Designing a nanobody against a CheY-like receiver domain

How can one small binding surface accommodate positive charge, negative charge and exposed hydrocarbon side by side? That is the problem posed by this target, a CheY chemotaxis protein or CheY-like receiver domain from Atopomonas. The structures and binding effects that follow are all computed, not measured.

Target: MSPTMRHFVLIEDNPLDIDLIQRAFARLGQAQALQVVASCSQARQLFAQWQNQEALPALILLDINLHGESGLDLLEELRAQPLTEHIPVVVLSSSQEHCDIKRAYRSGVNAYLQKPMEFAELRSLLAEIASFWGQHNITCH

Starting nanobody: QVQLQESGGGLVQAGGSLRLSCAVSGITLSDADMYWYRQAPGKQRELVAIISDDDRTTYADSAKGRFTISRDNTKNTVYLQMDNLKPEDTAVYYCNADHGDDQYWGQGTQVTVSS

This is the structural model for those sequences.
Amino acid sequence: MSPTMRHFVLIEDNPLDIDLIQRAFARLGQAQALQVVASCSQARQLFAQWQNQEALPALILLDINLHGESGLDLLEELRAQPLTEHIPVVVLSSSQEHCDIKRAYRSGVNAYLQKPMEFAELRSLLAEIASFWGQHNITCH
Amino acid sequence: QVQLQESGGGLVQAGGSLRLSCAVSGITLSDADMYWYRQAPGKQRELVAIISDDDRTTYADSAKGRFTISRDNTKNTVYLQMDNLKPEDTAVYYCNADHGDDQYWGQGTQVTVSS
């Protein structure tokens, strides 16, 4: 059987959160499965590259707050294009504001998760995400 | 038995400096990733700084340029040097060790920064 951990994209601009999430994936033996994108500009460049026949990720982990921009704008952009409209997107945010949650689901997010503040809890949550989205979920692309 | 014991907190005027210590026993410090967290009154605990077992350091934006995490493996102790302290740095500071799949916490040390 082929290994099934598929490539994820993390859209996150906070260096500490990036480091923690990278450490969690390293502890799972999945460090090479995570591509980090640290700004909305870099994200849009990556989206454009996918139009050039690059492999699509199995999951996008999306932070809402990106240098004063809303990551939900990126979600809406992804959902507006046929190539990317079905990529699973999971919001991982320190915010549980009701208006953000409602907007995310109206825009077609697949899940909205609160970012744990302690490393052990973050590692456990990311293990669940990696198992479901990276190994068990069947994507349409 | 693993124990983490913070010290070095106290009251300091804005612009001042403090050095926090975290004495670690029961594990070898060079085998652990070490963290400083803080929790201000009425706020969620937040991560301040990391030093990994390979000495790579990472800082929260609020700490970058003002705080330095370091360790002394011969003393099995982690430090947080805090310079140019501001009233918003007022919090209980916690040391945390990640060793293997296990997490260990200190009881915290209070830092209070007056105007």
């Amino acid at each position: 059987m082929s290994p099934t951990m598929r490539h994820f994209v993390l859209i996150e601009d906070n260096p500490l959160d990036i480091d923690l999430i990278q450490r969690a994936f390293a502890r799972l033996g999945q460090a090479q499965a995570l591509q980090v994108v640290a700004s909305c500009s870099q994200a849009r460049q990556l989206f454009a590259q996918w139009q050039n026949q690059e492999a699509l990720p199995a999951l996008i982990l999306l932070d809402i707050n990106l240098h004063g921009e809303s990551g939900l704008d990126l979600l809406e952009e992804l959902r507006a294009q046929p190539l990317t409209e079905h990529i699973p997107v999971v919001v991982l945010s320190s915010s549980q504001e009701h208006c953000d949650i409602k907007r995310a689901y109206r825009s077609g997010v697949n899940a909205y998760l609160q970012k744990p503040m302690e490393f052990a809890e973050l590692r456990s949550l990311l293990a669940e995400i990696a198992s479901f989205w990276g190994q068990h979920n069947i994507t349409c692309h | 038995q693993v124990q983490l014991q913070e010290s070095g907190g106290g009251l300091v005027q804005a612009g001042g400096s403090l050095r926090l210590s975290c004495a670690v026993s029961g594990i070898t410090l060079s085998d652990a990733d070490m963290y400083w967290y803080r929790q201000a009154p009425g706020k969620q605990r937040e991560l301040v700084a990391i030093i990994s077992d390979d000495d790579r350091t990472t800082y929260a934006d609020s700490a970058k340029g003002r705080f330095t995490i370091s360790r002394d493996n011969t003393k099995n102790t982690v430090y947080l040097q805090m310079d140019n302290l501001k009233p918003e740095d007022t919090a209980v500071y916690y040391c945390n060790a990640d060793h293997g799949d296990d997490q260990y916490w200190g009881q915290g040390t209070q830092v209070t920064v007056s105007s």

Numbering runs sequentially along each chain, not by an antibody scheme. The target's helices present the basic R23, R27 and R123, the acidic D19, and the nonpolar L16, L20, F119 and A120, while a loop adds the acidic E118. Every substitution is made in the nanobody, and each mutant is built on and compared with the incumbent, the best design so far.

1. Which better describes the T58->F mutant: a stronger binder than the incumbent, or a weaker one? Prediction: a weaker one. The binder's T58, in CDR2, rests against the target's L16 and D19 and hydrogen-bonds to D19. With phenylalanine, no reliable bound arrangement emerges. The ring may be too bulky, or the hydroxyl may be missed. The starting design stays.

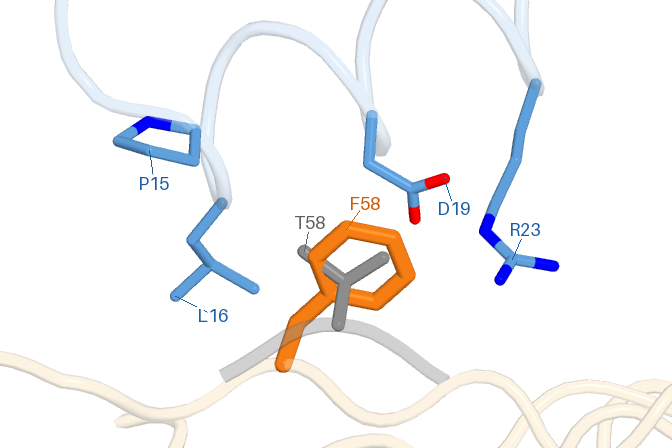
T58->F, with the old side chain gray, the new one orange, and the target's P15, L16, D19 and R23 blue. These views use one predicted model apiece and draw its polar contacts as dashes; some don't hold up in repeat predictions, and the text doesn't count them.

2. Is binding impaired by T58->I? Prediction: no, it's preserved. Isoleucine keeps the packing against the target's L16 and D19 without the hydrogen bond, while the binder's S52 gains one to the target's R23. The hydroxyl thus seems dispensable, and phenylalanine's problem is more likely shape: threonine and isoleucine are both compact and beta-branched. A tie leaves the incumbent in place.

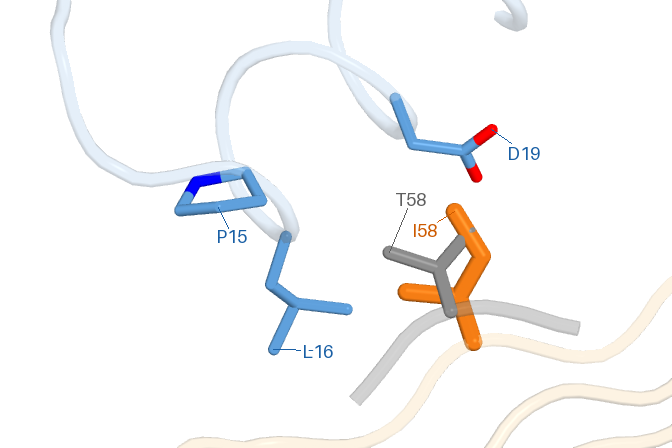
T58->I beside the target's P15, L16 and D19.

3. If D33->N + D101->Y were made, would binding suffer? Prediction: yes, severely. In the incumbent, D33 in CDR1 forms salt bridges with the target's R23 and R27, and the backbone of D101 in CDR3 hydrogen-bonds to the target's R123. The mutant cannot be placed with confidence and is dropped. Losing acids near arginines is a plausible cause, but we cannot divide the blame between the substitutions.

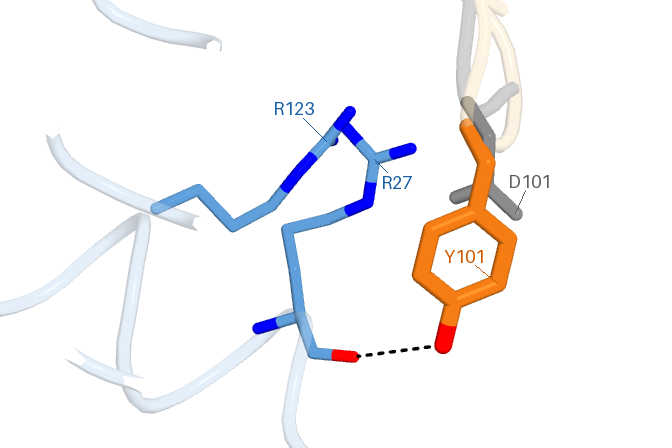
D101->Y with the target's R27 and R123.

4. Is the D98->K mutant a stronger binder or a weaker one? Prediction: a far weaker one. The binder's D98, in CDR3, pairs with the target's R27 and R123 and lies against its F119. Lysine leaves the binding mode uncertain, presumably because it replaces two attractions with repulsion. Aspartate stays.

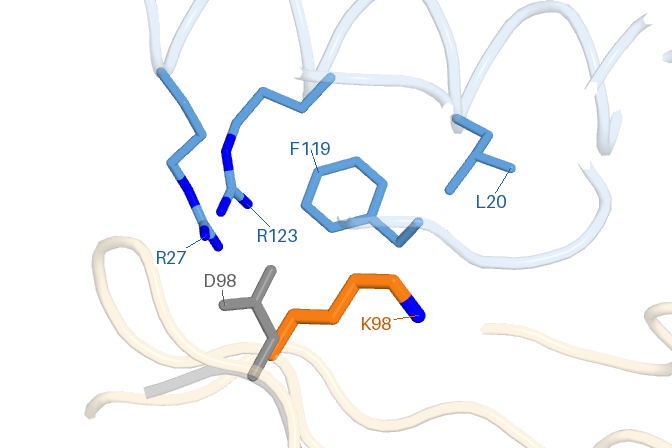
D98->K among the target's L20, R27, F119 and R123.

5. Is binding impaired by Y35->F? Prediction: not at all; it's greatly enhanced. Either ring at this CDR1 position packs against the target's F119. Elsewhere, the binder's D98 gains a backbone hydrogen bond to the target's R27, and its D101 loses the one to R123. The contacts hardly explain so large a gain, though removing the hydroxyl may spare the cost of burying a polar group in nonpolar surroundings. This mutant becomes the incumbent.

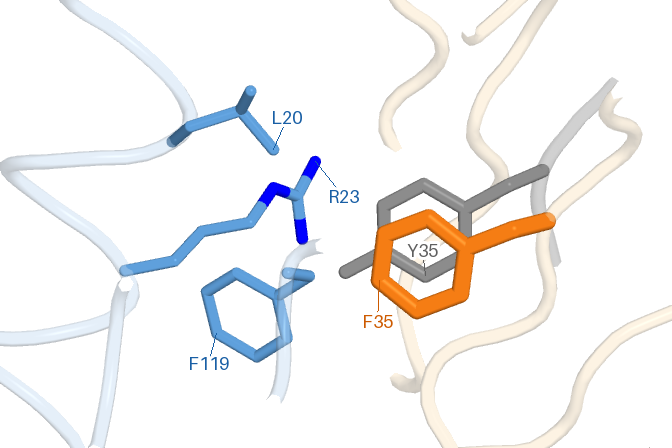
Y35->F near the target's L20, R23 and F119.

6. If D33->K were made, would binding suffer? Prediction: yes, badly. A positive side chain replaces the acid that bridges the target's R23 and R27, and no credible complex results. Both mutants lacking this acid fare poorly, which suggests that its charge matters, although only this one isolates the position. D33 is kept.

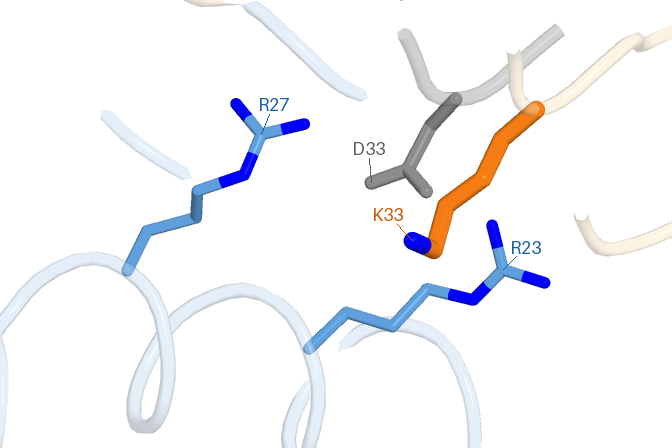
D33->K with the target's R23 and R27.

7. Which describes the S52->E mutant: stronger than the incumbent, or weaker? Prediction: much weaker. The binder's S52, in CDR2, only grazes the target's R23. Glutamate packs against that arginine and forms a salt bridge, but also approaches the target's negative D19. Meanwhile, the binder's D98 loses its backbone bond to R27 and its packing on F119. Repulsion and crowding apparently outweigh the new ion pair, so serine stays.

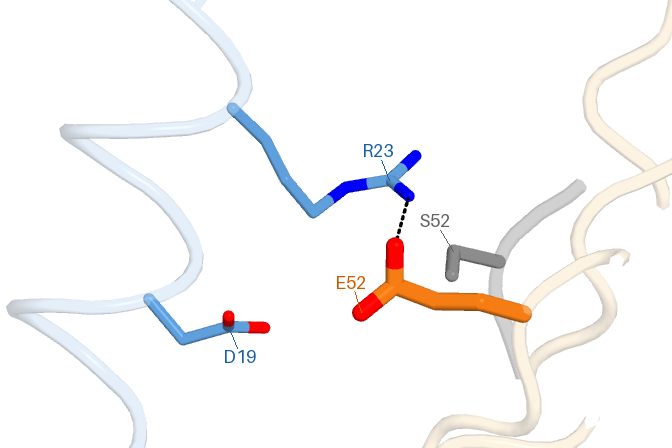
S52->E with the target's D19 and R23.

8. Is binding impaired by I50->V + D55->G? Prediction: no, it's enhanced. In CDR2, I50 packs against the target's L16 and L20, whereas the shorter valine just brushes L16, D19 and R23. Position 55 makes no lasting contact as either residue, and the binder's S52 gains a hydrogen bond to the target's R23. Less bulk or a more flexible loop might let CDR2 settle, but neither substitution can claim the credit alone. Both are carried forward.

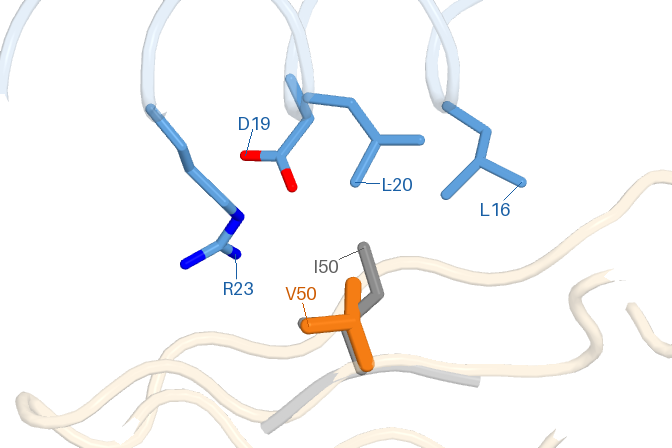
I50->V beside the target's L16, D19, L20 and R23.

9. If D54->E were made, would binding suffer? Prediction: no, it would hold steady. Neither acid at this CDR2 position keeps hold of the target. The hydrogen bond from the binder's S52 to the target's R23 disappears, suggesting that it contributes little. The incumbent retains D54.

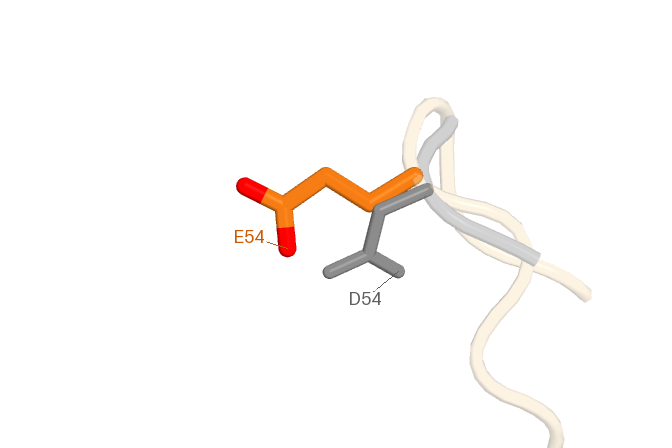
D54->E, with no target residue near enough to draw.

10. Is the F35->V + S52->K mutant the stronger binder, or the weaker? Prediction: the weaker, by far. The substitutions remove the ring that meets the target's F119 and the serine that hydrogen-bonds to its R23, and the modelled docking becomes unreliable. Valine may leave a gap, and lysine may crowd or repel the arginine; either could be responsible. Neither is kept.

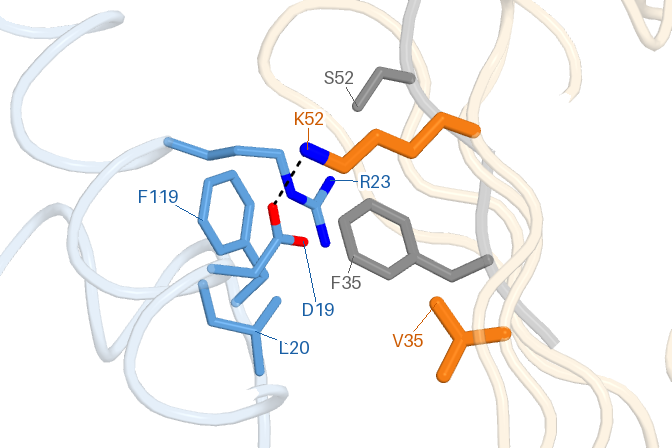
F35->V + S52->K with the target's D19, L20, R23 and F119.

11. Is binding impaired by D98->L? Prediction: yes, greatly. Leucine packs against the target's F119 and R123, and the binder's G100 gains a backbone hydrogen bond to R123. But both of D98's salt bridges are gone, along with its backbone bond to the target's R27. Since neutral leucine and positive lysine both do poorly, this position seems to need the negative charge itself. D98 remains.

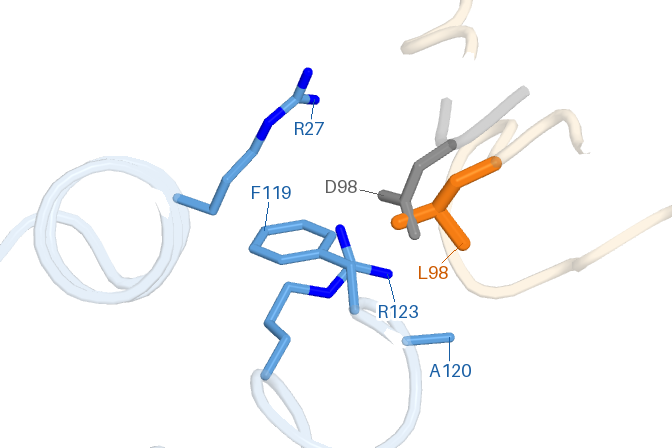
D98->L among the target's R27, F119, A120 and R123.

12. If D101->N were made, would binding suffer? Prediction: no, it would be about the same. In this incumbent, the binder's D101 only skims the target's R123, as does asparagine. Its charge appears unimportant, which casts suspicion on D33->N in the third mutant without clearing the bulkier D101->Y. The incumbent stands.

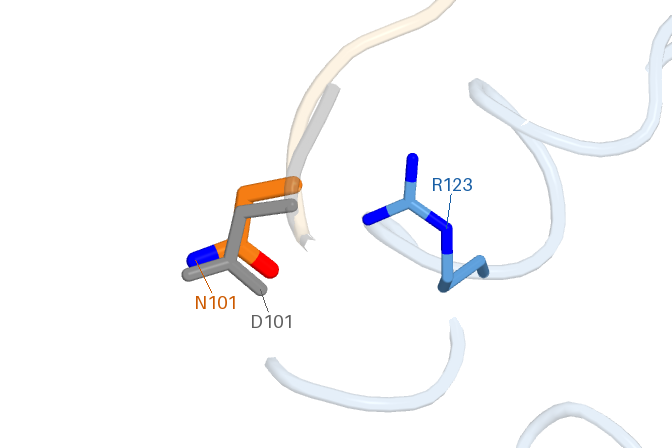
D101->N near the target's R123.

13. Which describes the D102->S mutant: a stronger binder, or a weaker one? Prediction: neither; it binds equivalently. Aspartate and serine at this CDR3 position both make only glancing contact with the target's R123. An acid that is merely near an arginine seems to add little. The substitution is not adopted.

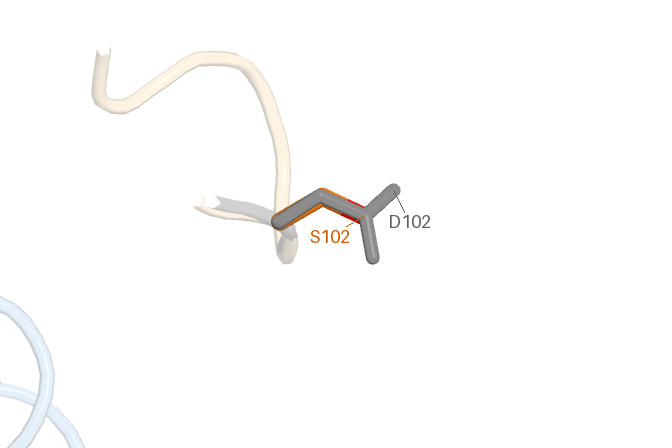
D102->S, with no target residue close enough to show.

14. Is binding impaired by S52->G? Prediction: on the contrary, it's enhanced. Glycine gives up serine's hydrogen bond to the target's R23, but two binder neighbors engage that arginine: D54 through a salt bridge and R56 through a backbone hydrogen bond. Removing the side chain probably gives them room, an idea consistent with the poor showing of mutants carrying glutamate or lysine here. This mutant takes over as incumbent.

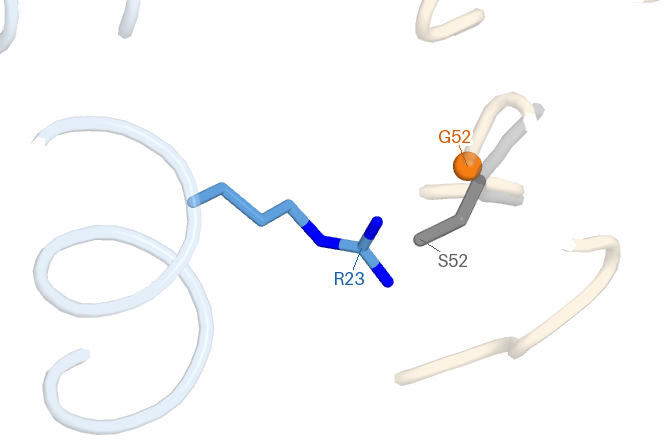
S52->G beside the target's R23.

15. If Y59->F were made, would binding suffer? Prediction: no, it would hold steady. Either ring at this CDR2 position lies at the fringe of the target's L16. Unlike the hydroxyl at position 35, this one is probably too peripheral to matter. Y59 stays.

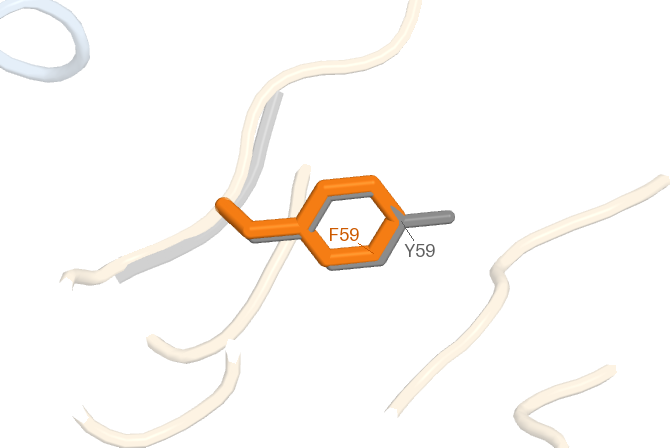
Y59->F, with no target residue within drawing distance.

16. Is the F35->Y + G100->E mutant stronger than the incumbent, or weaker? Prediction: weaker. Tyrosine still packs against the target's F119, but in CDR3, E100 makes no steady contact where glycine's backbone bonded to the target's R27. The binder's D101 gains a salt bridge to R27, plus packing and a backbone bond to R123, while its D54 loses the bridge to R23. Restoring the hydroxyl probably hurts, given the fifth mutant, but glutamate's share is unknown. Neither substitution is kept.

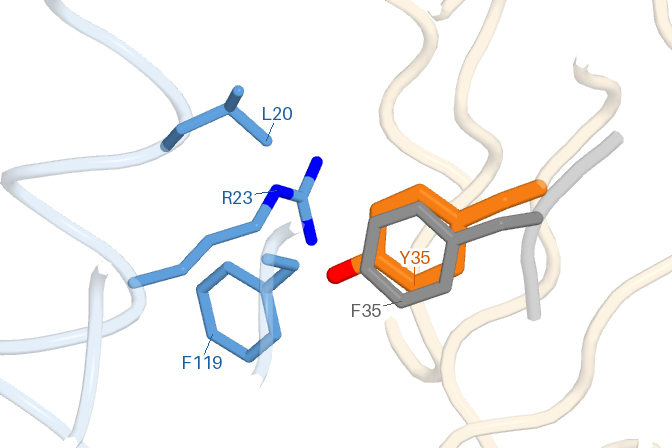
F35->Y with the target's L20, R23 and F119.

The best design overall carries Y35->F + I50->V + S52->G + D55->G. Its interface is modelled with confidence, and it is predicted to bind far better than the starting nanobody.

Final nanobody: QVQLQESGGGLVQAGGSLRLSCAVSGITLSDADMFWYRQAPGKQRELVAVIGDDGRTTYADSAKGRFTISRDNTKNTVYLQMDNLKPEDTAVYYCNADHGDDQYWGQGTQVTVSS

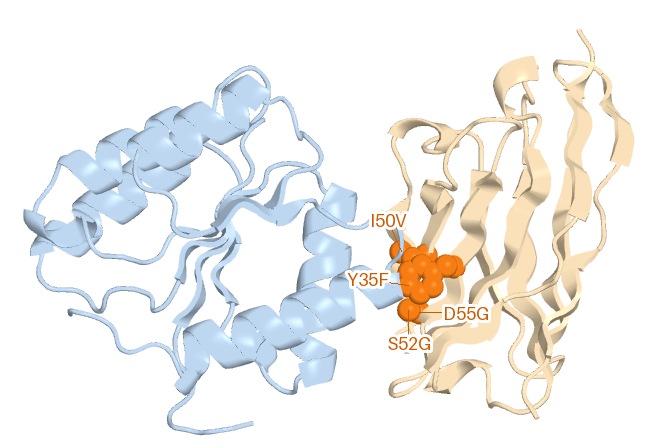
The final complex, with the target pale blue, the binder pale orange, and side chains that differ from the start as orange spheres.

So what does this target want? The predictions favor acids at binder positions 33 and 98, where each can engage two of the target's R23, R27 and R123. They favor phenylalanine at 35 against the target's F119, a compact branched residue at 58 against L16 and D19, and glycine at 52, which seems to let the binder's D54 reach R23. V50 and G55 are favored as a pair.

The modelled interface also rests on binder residues never varied here: Y37, R45 and W105 around the target's E118, L47 against L16 and L20, R56 paired with D19, and Q103 against A120. Conservative changes at binder positions 59, 101 and 102 make little predicted difference.

The predictions argue against neutralizing or reversing the charge at 98, reversing it at 33, a hydroxyl on the ring at 35, an aromatic ring at 58, and long charged side chains at 52, even one that offers a new salt bridge.